# Designing a minibinder for an Actinomycetes ABM domain-containing protein

The target was an ABM domain-containing protein from Actinomycetes.

Target sequence: MTAIRSHHYRVSPEKFDEFSTRRAAVIDAVRAKHPALTATRLARLEDGSYSDVWVWESAEQMGAALADLPNTPEAFAAMSMADGNVALNGTVLQER

Starting binder: SFLEILEKLGENYNLEEAKEIFRIVENGISFFGIKSEEMLYKIAEILAKIFYGLSKEDQEKLLNSLSEDFRKKFEEYLKKN

A model of the two together, with the target as the first chain:
């Protein structure tokens, strides 16, 4: 079943353009090894924080990619610009 | 890896550098989904070396800059070790 990992975090407005560039590099690096990453969506919430949802073909493929993520230098570079990250894994129940 | 990067950190940091390191580590634990007690213990060891490299005054300032939950968990580690 389709799985997601939902992050919530803050990035200072002054750093967002650089953060966005680093985030794109993470996505490229992750997709190169883990093509099960089918979509990502980054949204700014009304309080200025961010919702960042990554969609995977399955929970198993997501788990394999997450285990690999600490070994991805691009991920560290992007994460270092964010604050207060909270992450939850989920299963997609409906798409309409 | 995230742990390998942390293991290459020295111990001789000023207060502002230590605050930044603690911030990055707290965020990284959440971002990478680190739940292993063994891994968290190794991370706490690295942080403790940096913490004890600070003056007593700066140790208190660092603790006061941490989130309440992170501070409590770190202080629990220090008491046991």
């Amino acid at each position: 079943m389709t799985a997601i990992r939902s992050h919530h975090y803050r990035v200072s407005p002054e750093k967002f353009d650089e953060f966005s560039t680093r985030r794109a590099a993470v996505i490229d690096a992750v997709r190169a090894k883990h093509p099960a990453l089918t979509a990502t969506r980054l949204a700014r919430l009304e309080d200025g924080s961010y919702s960042d949802v990554w969609v995977w073909e399955s929970a198993e493929q997501m788990g394999a990619a997450l285990a690999d993520l600490p070994n991805t230098p691009e991920a560290f570079a992007a994460m270092s610009m964010a604050d207060g990250n909270v992450a939850l894994n989920g299963t997609v129940l409906q798409e309409r | 890896s995230f742990l390998e990067i942390l293991e290459k950190l020295g111990e001789n940091y000023n207060l502002e550098e230590a605050k930044e390191i603690f911030r990055i580590v707290e965020n990284g634990i959440s971002f990478f989904g680190i739940k292993s007690e063994e891994m968290l213990y190794k991370i706490a060891e690295i942080l403790a070396k940096i913490f004890y490299g600070l003056s007593k005054e700066d140790q208190e300032k660092l603790l006061n800059s941490l989130s309440e939950d992170f501070r409590k968990k770190f202080e629990e580690y220090l008491k046991k070790n």

All structures and binding effects described here were computed, not measured.

## The binder's first two helices

In round 1, Asn27Met/Phe31Trp/Phe32Met made the modelled interaction stronger. Asn27 in the binder's second helix had hydrogen-bonded to the target backbone at Met79, Ala82, Gly84 and Asn85; Met27 traded those bonds for packing over much the same surface. The larger ring of Trp31 kept phenylalanine's contacts and also reached the target's strand residues Tyr9 and Trp54. Met32 still lay against the target's Leu69, Pro70 and Ala75, and added Met79. Broader nonpolar burial probably helped, although no single change could be credited. This design became the current lead.

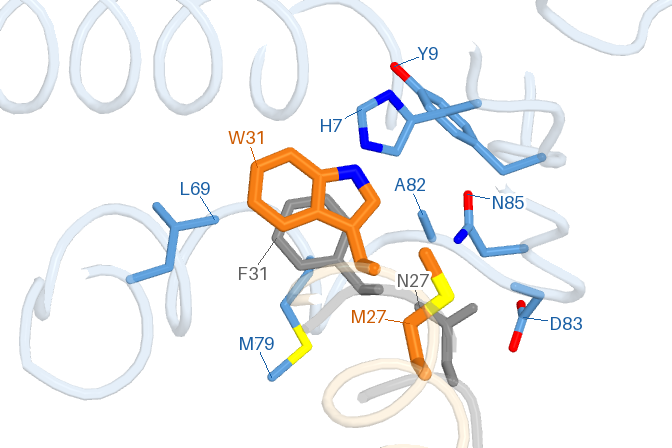
Phe31Trp and Asn27Met near the target's His7, Tyr9, Met79 and Asn85, with old side chains gray, new ones orange and target residues blue. Only one of the repeated predictions is pictured each time, with dashes for its possible hydrogen bonds; the text counts only contacts that most of the models share.

Round 2 tried Phe2Leu/Glu17Asp, which was predicted to diminish binding greatly. In the first helix, Phe2 had covered the target's Pro70, Phe76 and Met79 and made a backbone hydrogen bond to Pro70. Leu2 retained only Phe76. Binder position 17 had no lasting contact in either form, so the shorter, branched leucine was the likelier cause.

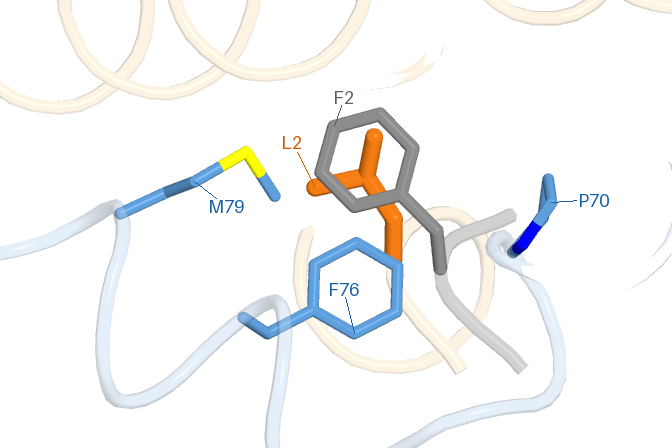
Phe2Leu beside the target's Pro70, Phe76 and Met79.

With Phe2Met/Ile24His in round 3, the modelled interaction got much weaker. Met2 preserved the backbone bond but packed only against the target's Phe76. In the second helix, Ile24 had also touched Phe76, whereas His24 met Ser80 instead. Thinner coverage of this hydrophobic patch may have been the cost.

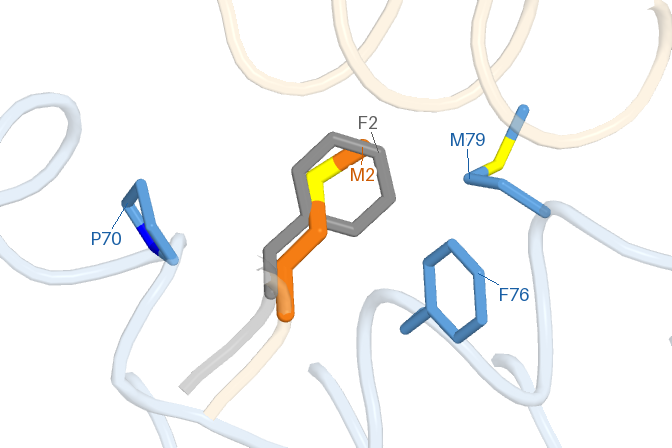
Phe2Met with the target's Pro70, Phe76 and Met79.

Ser1Asn/Met32Leu, in round 4, was computed to be unfavorable. Asn1 gained a hydrogen bond to the target's Asn71, which serine had only grazed. However, Leu32 lost the target's Ala75 and Met79, and the neighboring Trp31 slipped away from Trp54 and Leu69. An exposed terminal hydrogen bond apparently could not offset looser packing.

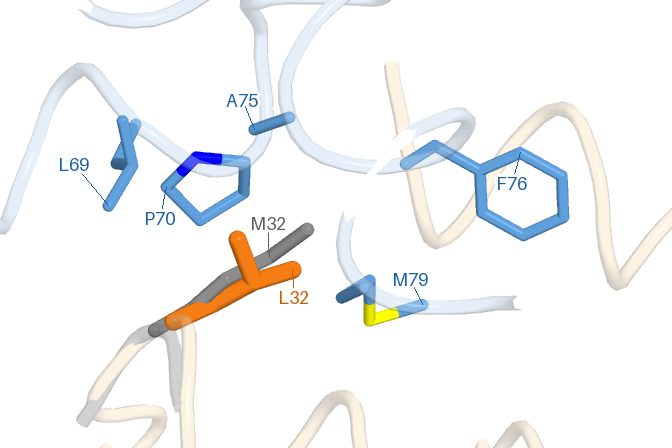
Met32Leu among the target's Leu69, Pro70, Ala75, Phe76 and Met79.

## Around the target's Phe76 and Met79

Round 5 introduced Ile24His/Gly28Ala, and the modelled interaction weakened. Alanine's methyl group reached the target's Met79, which glycine had hardly met. But His24 gave up Phe76 and merely brushed Ser80, while the binder's Phe2 lost Met79.

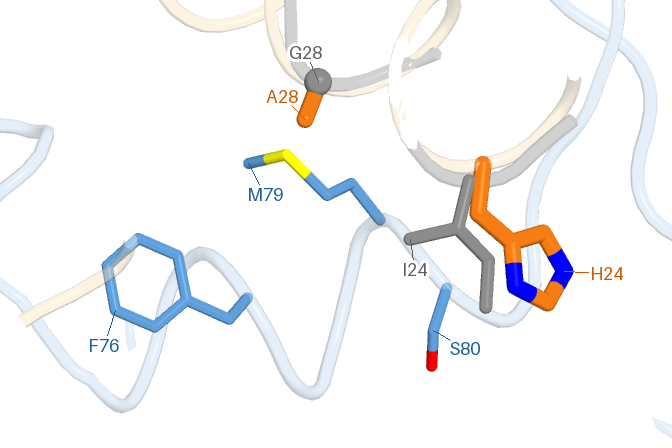
Ile24His and Gly28Ala facing the target's Phe76, Met79 and Ser80.

In round 6, Phe2Met/Gly28Ala was predicted to boost binding. Met2 lacked phenylalanine's contact with the target's Met79 but held Pro70 and Phe76. Ala28 and the binder's Leu6 now both touched Phe76. Each change had earlier fared poorly alongside Ile24His, so context mattered. Alanine, which also favors helices more than glycine does, may have filled space beside the slimmer methionine. Both changes entered the current lead.

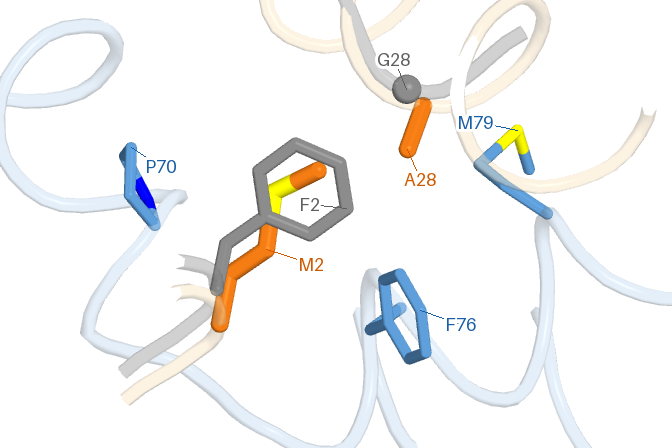
Phe2Met and Gly28Ala around the target's Pro70, Phe76 and Met79.

Met27Leu/Met32Glu was computed to be strongly unfavorable in round 7, and the binder could no longer be placed reliably. In the current lead, Met27 stretched between the target's Tyr9 and the Met79–Asn85 segment, while Met32 sat among Leu69, Pro70, Ala75 and Phe76. Burying a carboxylate among such nonpolar groups would be costly, and leucine may have lacked the necessary reach.

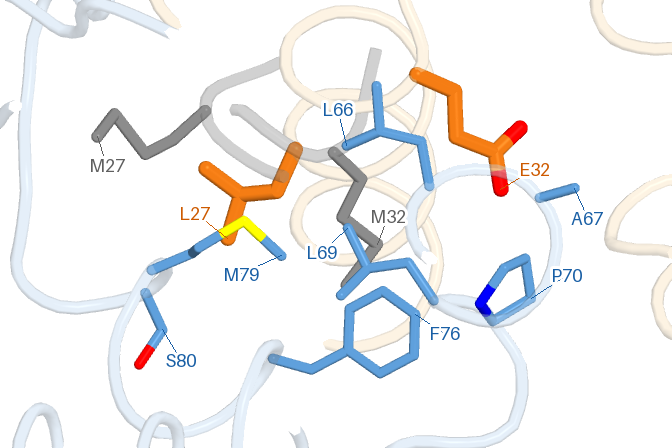
Met27Leu and Met32Glu with the target's Leu69, Pro70, Phe76 and Met79.

Round 8 brought Ala28Phe/Trp31Phe and a far weaker modelled interaction, with no dependable arrangement of the complex. Ala28 had been close against the target's Phe76, probably leaving little room for a ring. Shrinking Trp31 also removed the indole that had reached the target's Tyr9 and Trp54.

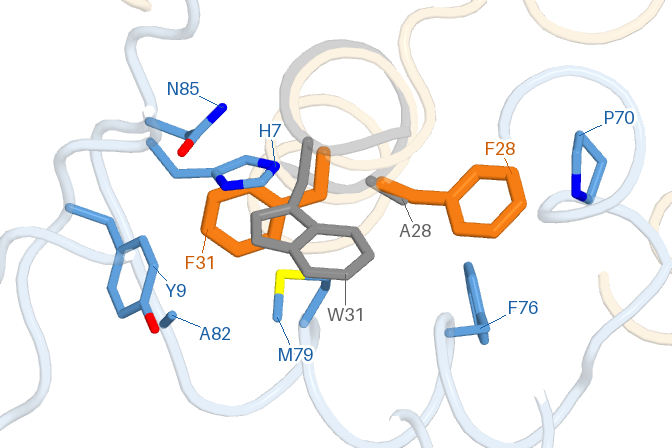
Trp31Phe and Ala28Phe, laid onto the earlier design's pose, near the target's His7, Tyr9, Phe76 and Met79.

For Ile5Tyr/Arg23Ser/Ala28Phe in round 9, predicted binding fell sharply and the binder's position was again uncertain. Arg23 had formed a salt bridge with the target's Asp83 and hydrogen bonds to the backbone of Ser80 and Ala82, a span too long for serine. Ile5 and Ala28 had both touched the target's Phe76, so aromatic replacements may have crowded it.

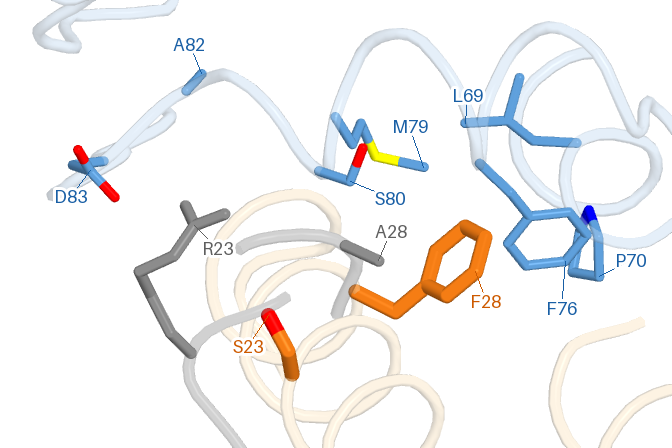
Ala28Phe and Arg23Ser near the target's Phe76, Met79, Ser80, Ala82 and Asp83.

Round 10 tested Lys8Gly/Ile24His, and the modelled interaction grew stronger. Ile24 had by then been resting against the target's Phe76 and Ser80. His24 kept both, added Met79 and hydrogen-bonded to the backbone of Phe76 and Ser80, while the binder's Ala28 regained Met79. Histidine had made no such bonds in rounds 3 and 5. Having Met2 and Ala28 together may have positioned it, although Gly8, itself without lasting target contact, could have contributed indirectly. The pair was carried into the current lead.

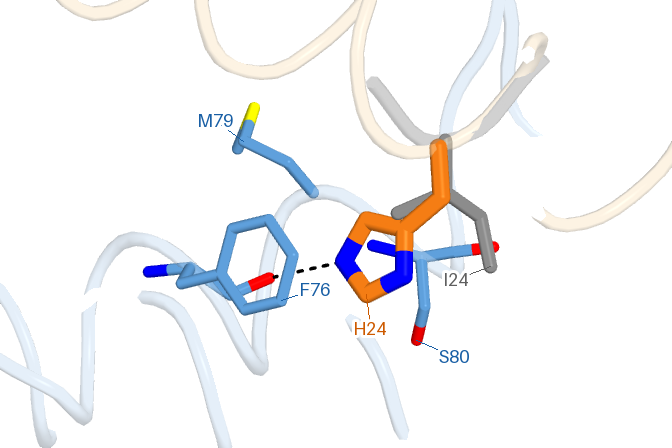
Ile24His against the target's Phe76, Met79 and Ser80.

## The binder's loops and second helix

Gly10Pro/Ile29Val, in round 11, left predicted binding essentially unchanged. Neither the loop position 10 nor the helical position 29 engaged the target before or after, and the current lead was kept.

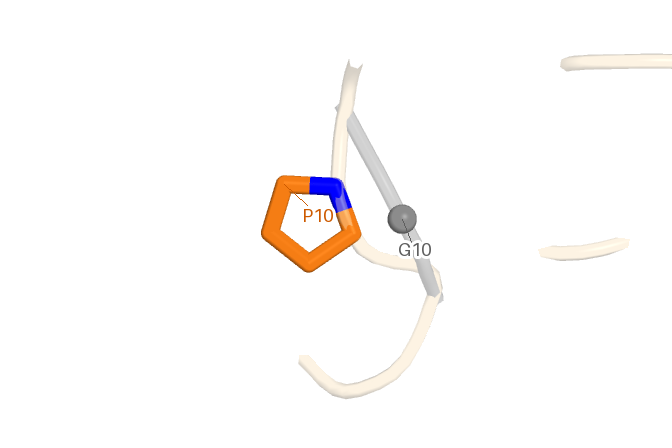
Gly10Pro, with no target residue close enough to draw.

Round 12's Ile29Val/Leu66Met was computed to be roughly neutral and was not adopted. Like position 29, the binder's loop residue 66 stayed clear of the target, and both swaps preserved hydrophobic character.

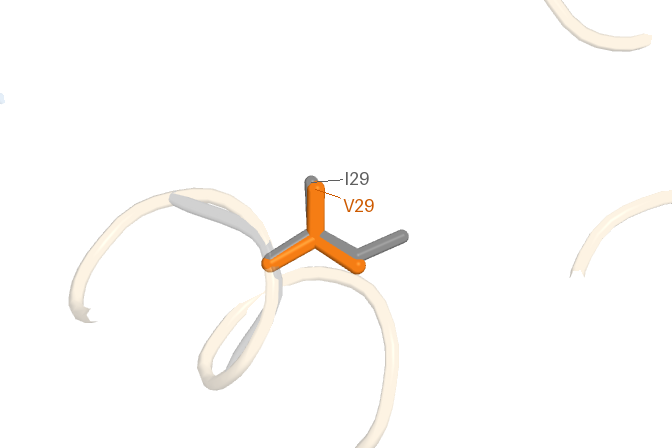
Ile29Val, with no target residue within drawing range.

In round 13, Arg23Glu/Met27Asp/Met39Phe made the modelled interaction much weaker and left the binding geometry unresolved. Arg23 and Met27 had both contacted the target's Asp83, so acids at these positions would probably repel it, besides removing the salt bridge. Met39, in the third helix, had touched the target's Pro70; the effect of enlarging it could not be separated.

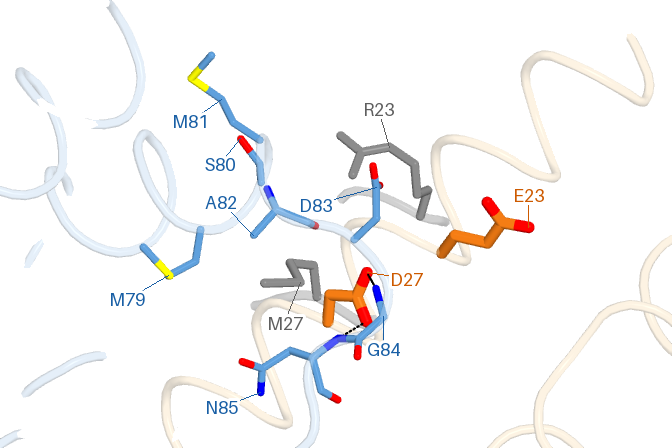
Met27Asp and Arg23Glu along the target's Met79–Asn85 segment, including Asp83.

The changes of round 14, Gly10Pro/Glu11Asp/Leu66Met, made little difference to the modelled interaction. All lay in binder loops with no persistent target contact, and none was retained.

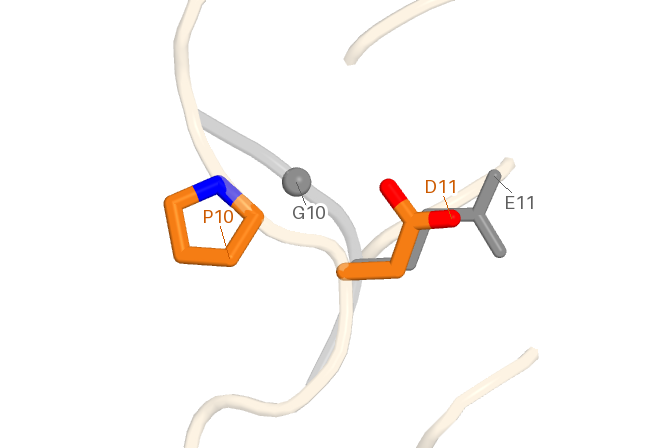
Gly10Pro and Glu11Asp, with no target residue near enough to show.

## From the target's Pro70 to Asn85

Round 15's Met2Tyr/Glu20Arg/Gly33Arg was predicted to diminish binding severely, with no trustworthy placement of the binder. Tyrosine put a polar-tipped ring where Met2 had fitted against the target's Pro70 and Phe76. Glu20 and Gly33 had only skimmed the target's Ser80 and Arg5, respectively, and a new arginine near Arg5 might have been repelled. The contacts did not identify the cause.

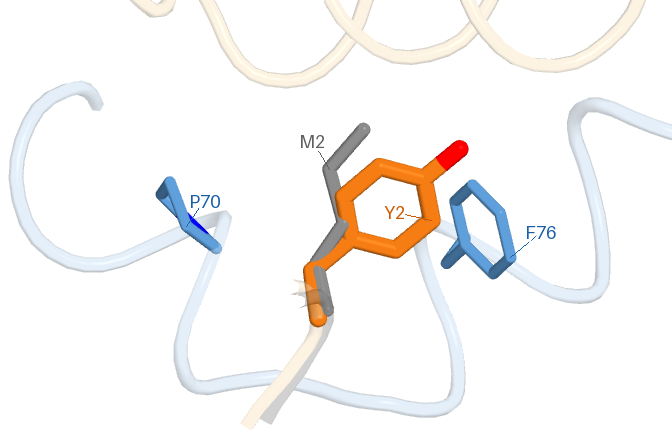
Met2Tyr, laid onto the earlier design's pose, beside the target's Pro70 and Phe76.

Leu6Glu/Met27Leu was computed to be highly unfavorable in round 16, and no clear complex emerged. Glutamate put a charge where Leu6 had met the target's Phe76. As in round 7, Leu27 came with an acid at a nonpolar contact, so its own cost remained unknown.

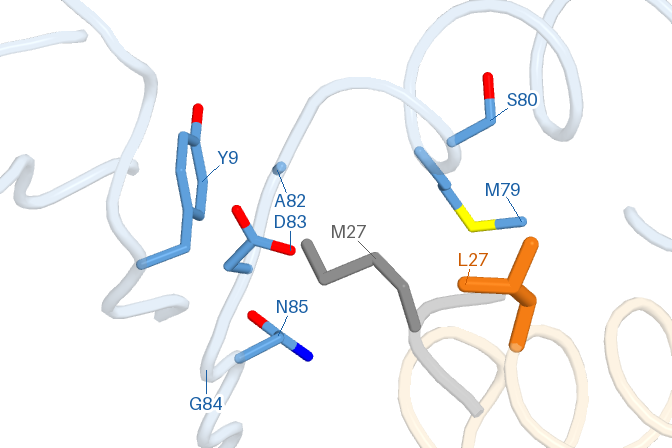
Met27Leu near the target's Tyr9, Met79, Ala82, Asp83 and Asn85.

With Glu20Gly/Arg23Pro/Met27Val in round 17, predicted binding dropped steeply and the docking became unreliable. Proline could not reproduce Arg23's bonds to the target's Ser80, Ala82 and Asp83, and valine was probably too short to cover Met27's surface. Glycine and proline also tend to destabilize helices, and here both fell in the one carrying most of the interface.

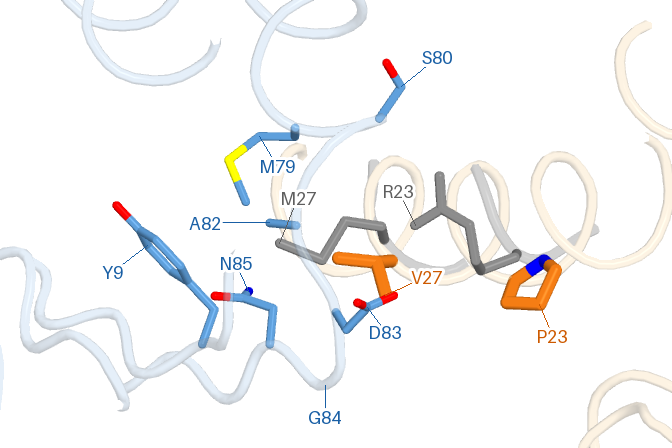
Met27Val and Arg23Pro near the target's Tyr9, Met79, Ser80, Ala82 and Asp83.

In round 18, His24Thr/Met32Leu greatly weakened the modelled interaction. Thr24 still touched the target's Phe76 and Ser80 but lost Met79 and histidine's hydrogen bonds. Leu32 exchanged the target's Pro70, Ala75 and Phe76 for Met79, and the binder's Trp31 lost Leu69, as in round 4. That repetition suggested leucine fitted this site less well than flexible methionine.

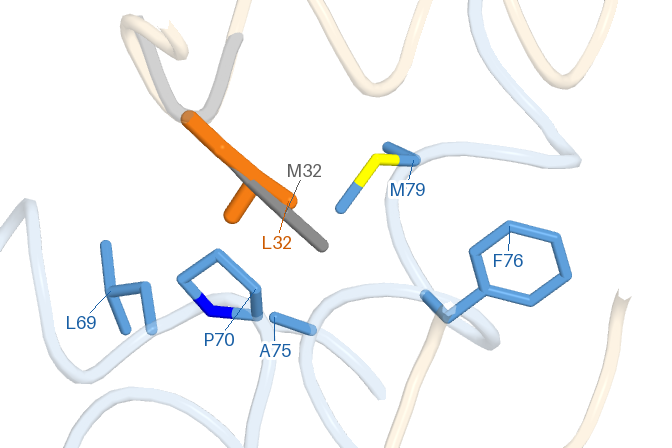
Met32Leu beside the target's Leu69, Pro70, Ala75, Phe76 and Met79.

## The interface as a whole

The best design came from round 10 and carried Phe2Met/Lys8Gly/Ile24His/Asn27Met/Gly28Ala/Phe31Trp/Phe32Met. Its predicted binding was far stronger than the starting binder's, and its interface was modelled with confidence.

Final binder: SMLEILEGLGENYNLEEAKEIFRHVEMAISWMGIKSEEMLYKIAEILAKIFYGLSKEDQEKLLNSLSEDFRKKFEEYLKKN

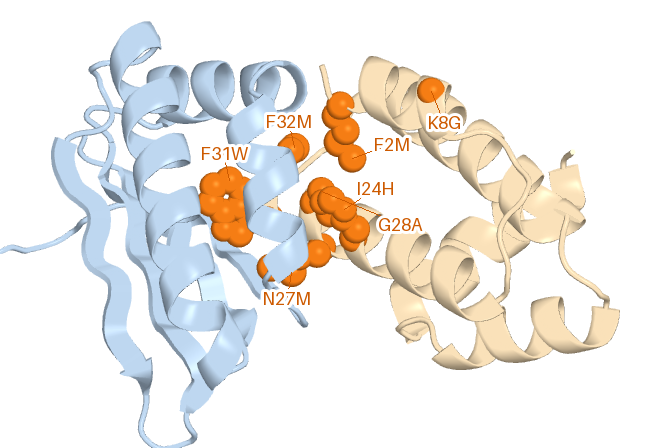
The final complex, with the target pale blue, the binder pale orange and side chains that differ from the start as orange spheres.

The predictions favored close nonpolar coverage of the target's Leu69, Pro70, Phe76 and Met79, supplied by the binder's Met2, Ile5, Leu6, a small Ala28 and a flexible Met32. They also favored a large aromatic Trp31 against the target's His7, Tyr9 and Trp54, and a long, unbranched Met27 between Tyr9 and the Met79–Asn85 segment. Polar anchors completed the interface: Arg23 paired with the target's Asp83, Ser30 bonded to Arg5 and Asn85, and His24 bonded to the backbone of Phe76 and Ser80, though histidine paid off only with Met2, Gly8 and Ala28 present.

Since changes always came in groups, the warnings were inferences. The predictions disfavored designs with acids on the hydrophobic patch or near the target's Asp83, a bulky ring at binder position 28, leucine at 2 or 32, shorter side chains at 23 or 27, or helix breakers in the second helix. The substitutions tried at binder positions 10, 11, 29 and 66 made little predicted difference.